Student: A tryptophan sits in a loop of the target, next to a proline, with a phenylalanine and a tyrosine on nearby strands. That is the site on this PKD domain-containing protein from Gammaproteobacteria, and the binder is a nanobody, numbered sequentially along its chain.

Target: MAVASVDLGNAVGADQKVTTPATTFATTDTIYAAVATTGSAANAVLNAKWTFGDGQTVNESSQTIAPNGDAVTSFHISKPDGWPKGSYKVEISLDGKVVASKDFTVQ

Starting nanobody: QVQLVESGGGLVQAGGSLRLSCAASGISSEGYDMAWYRQDPGKQRALVARITHNGRAIYDDSVKGRFTISRDNAKNTVHLQMNSLKPEDTAVYYCNAETVFLPKDYWGQGTQVTVSS

Predicted structure:
Amino acid sequence: MAVASVDLGNAVGADQKVTTPATTFATTDTIYAAVATTGSAANAVLNAKWTFGDGQTVNESSQTIAPNGDAVTSFHISKPDGWPKGSYKVEISLDGKVVASKDFTVQ
Amino acid sequence: QVQLVESGGGLVQAGGSLRLSCAASGISSEGYDMAWYRQDPGKQRALVARITHNGRAIYDDSVKGRFTISRDNAKNTVHLQMNSLKPEDTAVYYCNAETVFLPKDYWGQGTQVTVSS
Repeated sequence: MAVASVDLGNAVGADQKVTTPATTFATTDTIYAAVATTGSAANAVLNAKWTFGDGQTVNESSQTIAPNGDAVTSFHISKPDGWPKGSYKVEISLDGKVVASKDFTVQ
Repeated sequence: QVQLVESGGGLVQAGGSLRLSCAASGISSEGYDMAWYRQDPGKQRALVARITHNGRAIYDDSVKGRFTISRDNAKNTVHLQMNSLKPEDTAVYYCNAETVFLPKDYWGQGTQVTVSS
């Protein structure tokens, strides 16, 4: 079982895929990371760690998955009082090992 | 290292004005809420004014209409304009920076404000 891709967007559909891939977001957006996986596992742990420009942790969460074939798992973050503008990163880990990262900005 | 340095305190007569300044280093101020607190001898620090990362100002009732908080993110500074000062405003004033993502904050060393009658 492996992570095939990570896409970012401000909305996901019923299939958990982002509706419009993007790397720039508004201060009021909910920001999703859609993690596509291939293969099967009885117990795998995906982790998303979100950071702001100078390395401050924004959010970190984990999901335990048991995929049987291709699957999409989404993570999201929100800030009701608005995101600080600047540069961000999300790192995706599989079973404790970083396997992907994506940079994005809020403007 | 995060450092907050206050200036602009001093002795002023009642009815006068002071402008406190706080210079921040080691942070990008856009990721922080900034505030001024005061401390009276033997008491805990109390909020005077806060300005959020999105620019919203919040004041203690005792200073509304007299004090104005402002921030300049390009210079990493925050200011407290203190007008119509009263002897009751005498205290040590501290600059505070609180991260907007997780609870953690930083404090300056304080600046004395003394208002004489």

Tutor: The structures are models, so every effect on binding is a prediction and nothing is measured. At the start, the binder's CDR3 places Phe101 among target Phe52, Gln56, Val58, Trp83, Pro84 and Tyr88, while CDR2 hydrogen-bonds to the backbone of target Asp81 and Gly82. Each step changes the incumbent, the best design so far, and is compared with it.

Student: What happens with Y32G, V100I and L102G?

Tutor: The variant scores below the starting design. Binder Tyr32 normally rests on target Gln56, Val100 on target Lys79 and Pro84, and Leu102 on target Thr57. The glycines remove two of those side chains, which may cost packing, but the variant has no reliable pose to check.

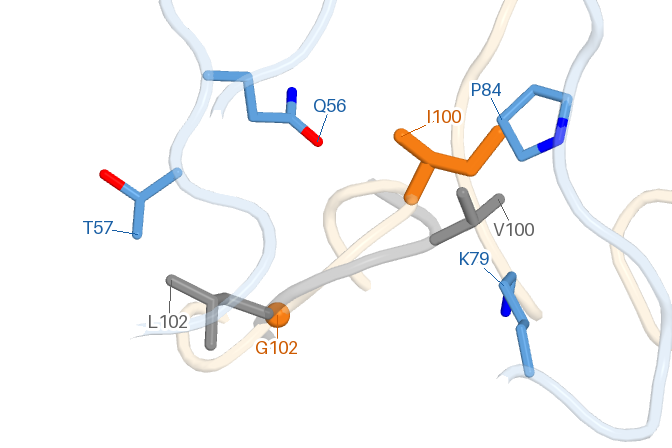
V100I and L102G near target Gln56, Thr57, Lys79 and Pro84, with old side chains gray, new ones orange and target residues blue. Dashes in these pictures mark polar contacts in a single prediction; the discussion ignores those that don't recur across predictions.

Student: And S28I, in CDR1?

Tutor: Computed binding goes up, and this becomes the incumbent. Serine only grazes target Asp54, whereas isoleucine lies against target Phe52, Gly53 and Asp54. The larger hydrocarbon side chain probably helps by covering part of the aromatic ring and the adjoining turn.

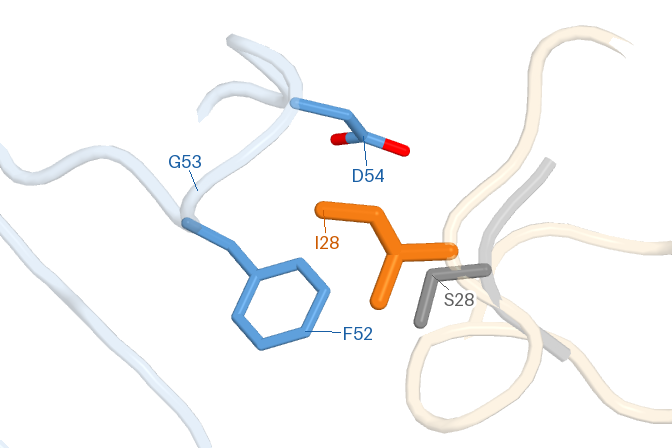
S28I with target Phe52, Gly53 and Asp54.

Student: How about Y32P, N54Y and F101L?

Tutor: That is a far poorer predicted binder, with no dependable pose. It replaces binder Asn54, which bonds to the backbone of target Asp81, and the widely contacting Phe101 ring. Proline could also distort CDR1, so the blame can't be assigned.

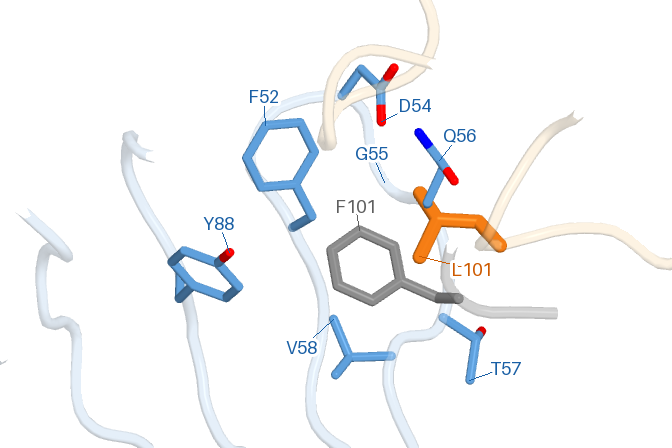
F101L, with the variant overlaid on the earlier pose, near target Phe52, Gln56, Val58 and Tyr88.

Student: Suppose F101L comes with I28S and T99I.

Tutor: It scores far below the incumbent, and its placement is uncertain. Binder Ile28 and Phe101 both touch target Phe52, and both shrink here, while Thr99 beside target Gln56 loses its hydroxyl. Thinner cover over that phenylalanine is one possible cause.

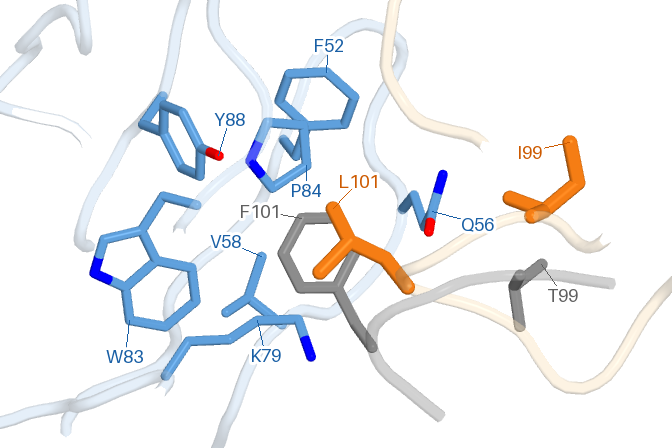
F101L and T99I near target Phe52, Gln56, Trp83 and Tyr88.

Student: What do E30D, G31N and L102Y do?

Tutor: Computed binding drops sharply, with no trustworthy pose. In the incumbent, Glu30 only brushes the target, the Gly31 backbone hydrogen-bonds to target Gln56, and Leu102 meets target Thr57. Adding a side chain where the backbone comes so close might crowd the interface.

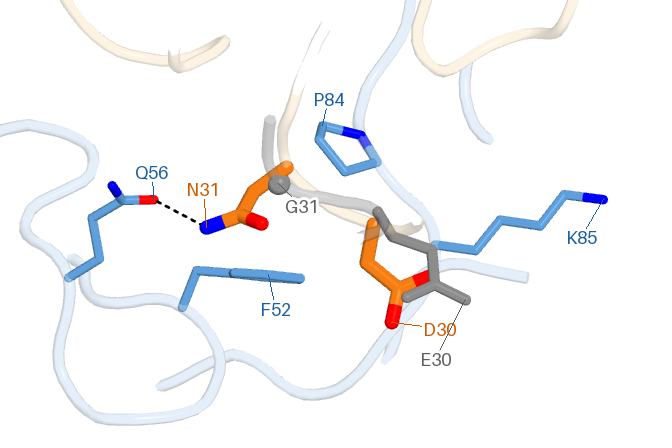
G31N and E30D near target Phe52, Gln56, Pro84 and Lys85.

Student: What about H53F, A57T and T99N?

Tutor: This is a better predicted binder, and all three carry forward. Binder Phe53 stays against target Pro84 but lacks histidine's hydrogen bond to the Gly82 backbone. Binder Asn99 hydrogen-bonds to target Gln56, where threonine merely packed, and binder position 57 makes no lasting contact either way.

Student: Is anything else given up?

Tutor: Binder Asn54 loses its bond to target Asp81, and Ile28 slips off target Phe52 and Gly53. An aromatic ring on proline and a pairing of amides plausibly outweigh that, though neither is tested alone.

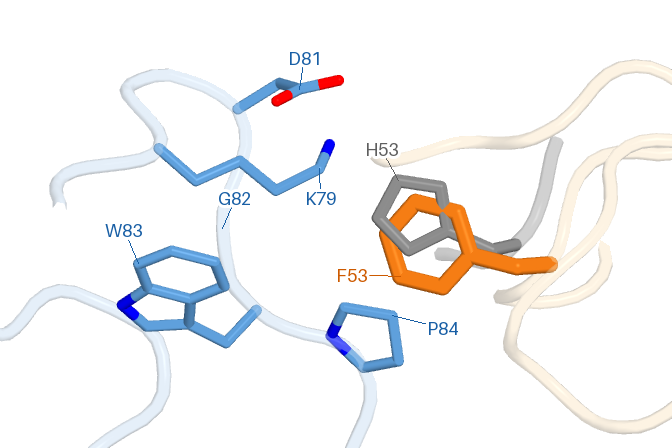
H53F beside target Asp81, Gly82, Trp83 and Pro84.

Student: How do I27L, G31R and Y32L fare?

Tutor: Far below the incumbent, without a credible pose. Binder Ile27 hardly reaches target Asp54, but Gly31 and Tyr32 both engage target Gln56. A long, charged arginine may not fit there, although the other changes could contribute.

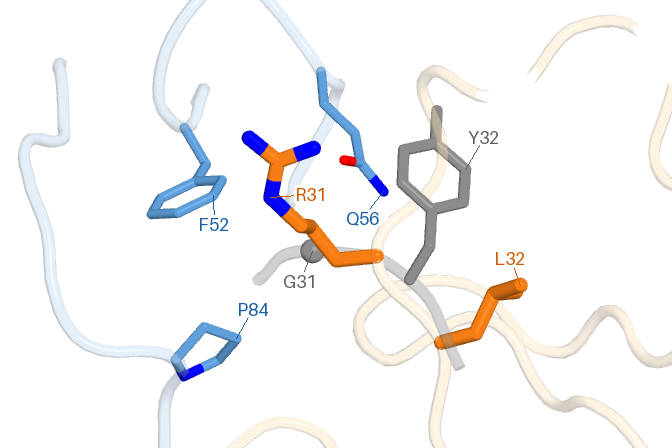
G31R and Y32L near target Phe52, Gln56 and Pro84.

Student: And F53L, V100A and L102Y?

Tutor: Computed binding goes down. Binder Leu53 touches target Phe52 and Pro84, and Tyr102 trades packing on target Thr57 for a hydrogen bond to Gln56. Ala100 keeps the backbone bond to target Lys79 but loses valine's packing on Lys79 and Pro84. In CDR1, Gly31 and Tyr32 let go of target Gln56, while Glu30 meets target Asp54, gaining a backbone bond but bringing negative charges together. The new bonds apparently don't repay these costs.

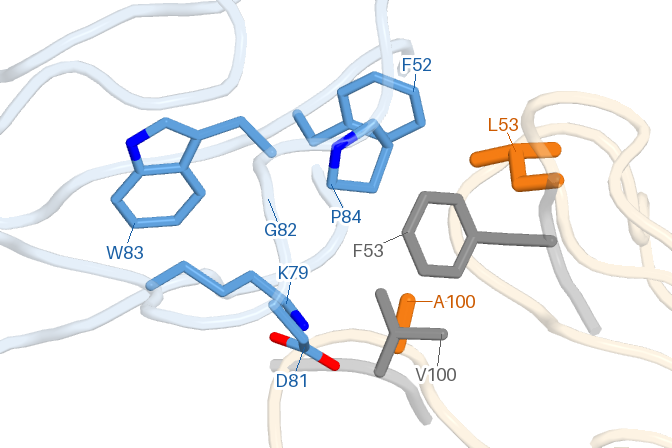
F53L and V100A near target Phe52, Lys79, Trp83 and Pro84.

Student: What comes of E30A, F53I and F101W?

Tutor: A much poorer predicted binder, which the model can't place with confidence. Binder Glu30 has only glancing contacts to lose, but Phe53 sits on target Pro84 and Phe101 is already closely surrounded. Tryptophan may be too bulky, though this step doesn't isolate it.

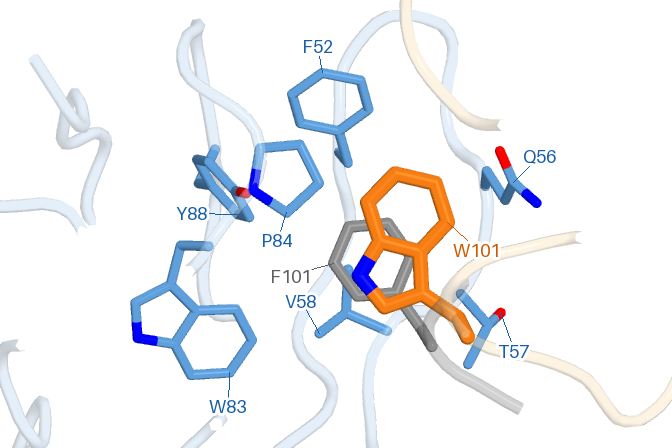
F101W near target Phe52, Val58, Trp83, Pro84 and Tyr88.

Student: Then what about F101Y alone?

Tutor: It scores below the incumbent. Tyrosine keeps the same neighbors, which by now include target Lys79, and adds a hydrogen bond to target Tyr88. The contacts don't explain the decline; perhaps taking the hydroxyl out of water costs more than the bond returns.

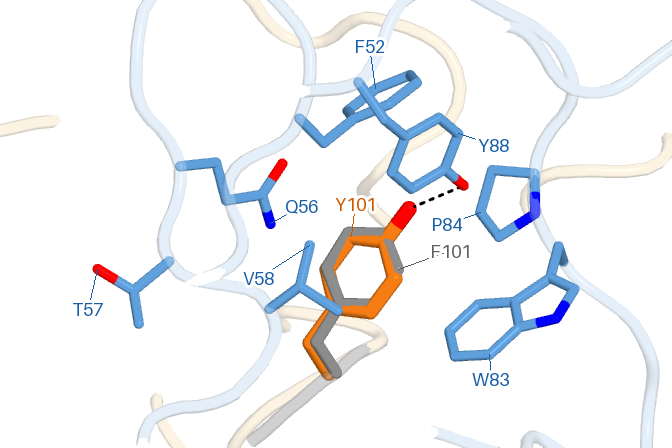
F101Y among target Phe52, Val58, Trp83, Pro84 and Tyr88.

Student: What does S29F do?

Tutor: Computed binding goes up, so it joins the incumbent. Serine just skims target Phe52, and the new phenylalanine has no consistent target contact at all. However, binder Ile28 now packs against target Phe52, Gly53 and Asp54. The benefit seems indirect, perhaps through the shape of CDR1.

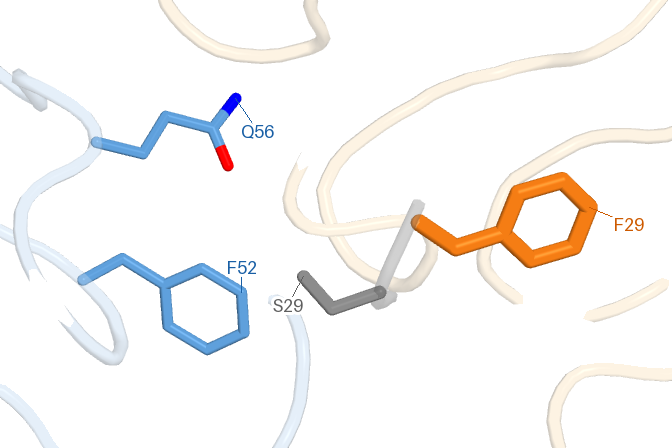
S29F with target Phe52 and Gln56.

Student: What if I28S is made by itself?

Tutor: The result is a poorer predicted binder. Serine still touches target Phe52 and hydrogen-bonds to the Asp54 backbone, but lacks isoleucine's spread across target Gly53, Asp54 and Gln56. As with the opposite change earlier, broad nonpolar cover appears to suit this patch.

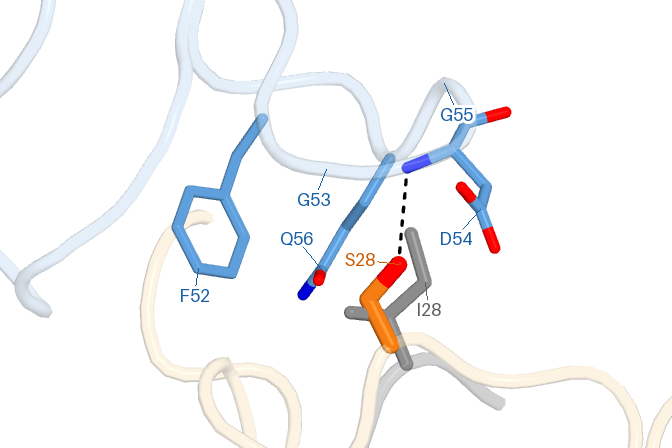
I28S beside target Phe52, Gly53, Asp54 and Gln56.

Student: How about Y32V, V100S and L102Q?

Tutor: Together they score far below the incumbent. Binder Val32 loses tyrosine's faint touch on target Gln56. Ser100 retains the backbone bond to target Lys79 without valine's packing, and Gln102 only grazes target Thr57 and Val58. CDR1 also loosens, with Ile28 and Gly31 leaving target Gln56 and Glu30 leaving Phe52. Polar replacements on both sides of Phe101 may seat the binder less well.

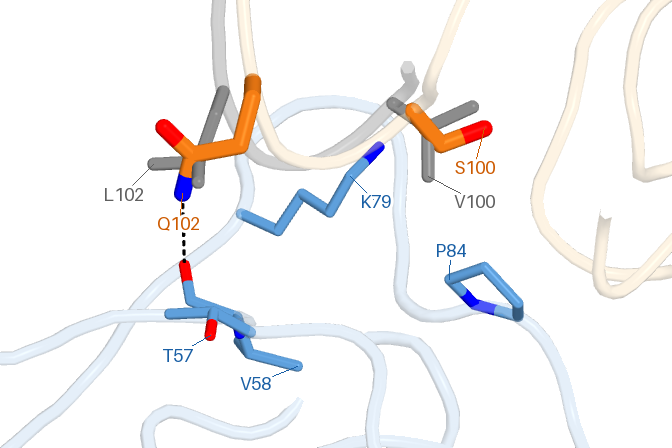
V100S and L102Q near target Thr57, Val58, Lys79 and Pro84.

Student: And F101L with no other change?

Tutor: Computed binding falls steeply. Leucine still reaches target Phe52, Lys79, Trp83 and Pro84, but no longer Gln56, Val58 or Tyr88. Binder Leu102 picks up target Gln56, yet the same CDR1 contacts vanish as in the previous step. The flat ring seems to fill space that leucine cannot, and this change could by itself account for the earlier setbacks that include it.

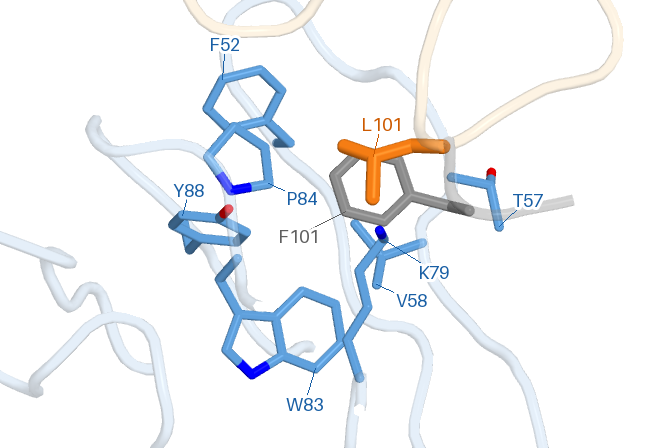
F101L among target Phe52, Val58, Lys79, Trp83 and Tyr88.

Student: What about its neighbor, with L102T?

Tutor: That scores below the incumbent. The shorter threonine scarcely reaches target Thr57, and binder Val100 loses its backbone bond to target Lys79. Leucine's packing may help hold CDR3 in position.

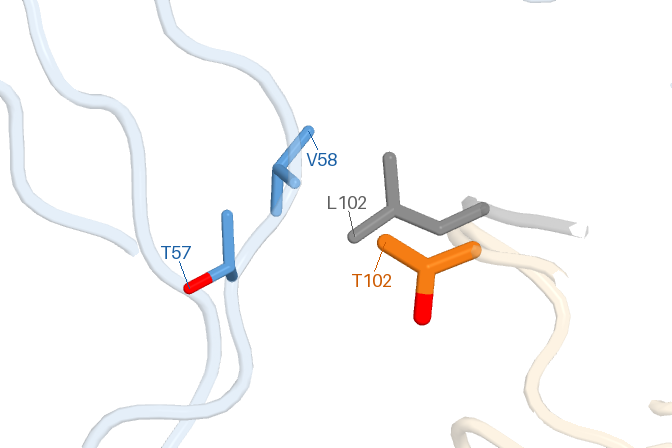
L102T beside target Thr57 and Val58.

Student: How does G31K turn out?

Tutor: It is a far poorer predicted binder, and no convincing pose emerges. Glycine brings the binder's backbone close enough to bond with target Gln56, and a long, charged lysine probably has no room there.

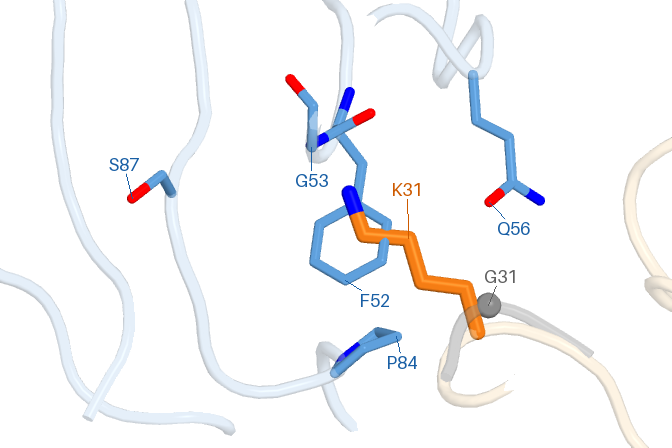
G31K, with the variant overlaid on the earlier pose, near target Phe52, Gly53, Gln56 and Pro84.

Student: And G31N?

Tutor: Computed binding again goes down a long way. Asparagine touches target Phe52, but the backbone bond to Gln56 is gone, and binder Ile28 comes off target Phe52, Gly53 and Asp54. Binder Asp33 also ends up near target Asp81, another negative charge. Even this mid-sized side chain seems to displace CDR1.

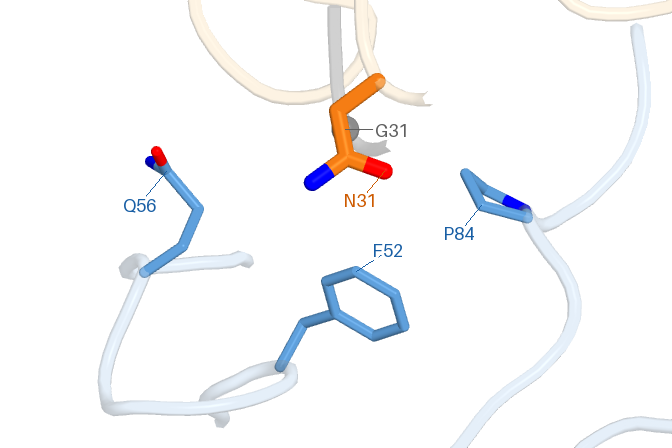
G31N near target Phe52, Gln56 and Pro84.

Student: What happens with G31A, T52A and D105E?

Tutor: The variant scores above the incumbent and replaces it. Binder Ala31 packs against target Phe52 and Gln56 in place of glycine's backbone bond, while Ile28 loses only target Gly53. Binder positions 52 and 105 have no stable target contact before or after. A methyl group may fit where larger side chains don't, but the credit can't be separated from the other two changes.

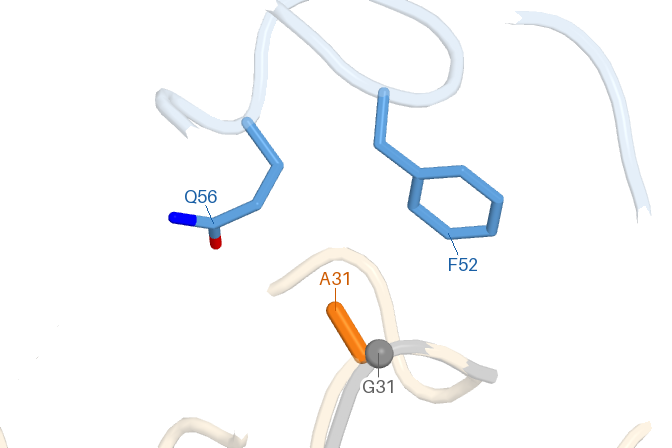
G31A with target Phe52 and Gln56.

Student: And E30T, N99E and F101L?

Tutor: They score far below the incumbent, leaving the pose unresolved. The changes replace binder Glu30 on target Phe52, put a charge where Asn99 bonds to target Gln56, and remove the Phe101 ring. That removal is costly alone, so this says little about the others.

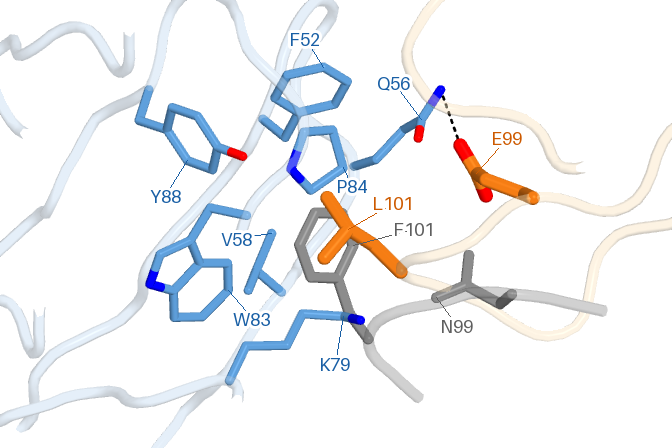
F101L and N99E near target Phe52, Gln56, Trp83 and Tyr88.

Student: Which design comes out best overall?

Tutor: The one carrying S28I, S29F, G31A, T52A, H53F, A57T, T99N and D105E. It is a far better predicted binder than the start, and its interface is modelled with confidence.

Its sequence: QVQLVESGGGLVQAGGSLRLSCAASGIIFEAYDMAWYRQDPGKQRALVARIAFNGRTIYDDSVKGRFTISRDNAKNTVHLQMNSLKPEDTAVYYCNAENVFLPKEYWGQGTQVTVSS

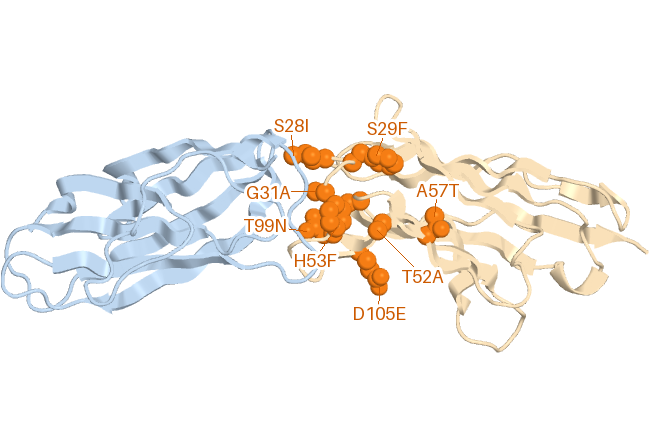
The final complex, with the target pale blue, the binder pale orange and side chains that differ from the start as orange spheres.

Student: So what does this target want from a binder?

Tutor: The predictions favor phenylalanine at binder position 101, set among target Phe52, Gln56, Val58, Lys79, Trp83, Pro84 and Tyr88. Beside it, they favor nonpolar Val100 against target Lys79 and Pro84, with its backbone bond to Lys79, and Leu102 on target Thr57. In CDR1, they favor hydrophobic Ile28 over target Phe52 and the following turn, Phe29 as apparent indirect support, and a very small residue at 31. Binder Asn99 bonding to target Gln56 and Phe53 against target Trp83 and Pro84 also belong to the best design, though they arrive together.

Student: And what should a design avoid?

Tutor: The predictions go against leucine or tyrosine at binder position 101, lysine or asparagine at 31, serine at 28 and threonine at 102. Acidic side chains close to target Asp54 or Asp81 also deserve caution, although that evidence is mixed with other effects. An extra hydrogen bond is no guarantee here, since the models generally prefer snug nonpolar packing around the target's aromatic residues.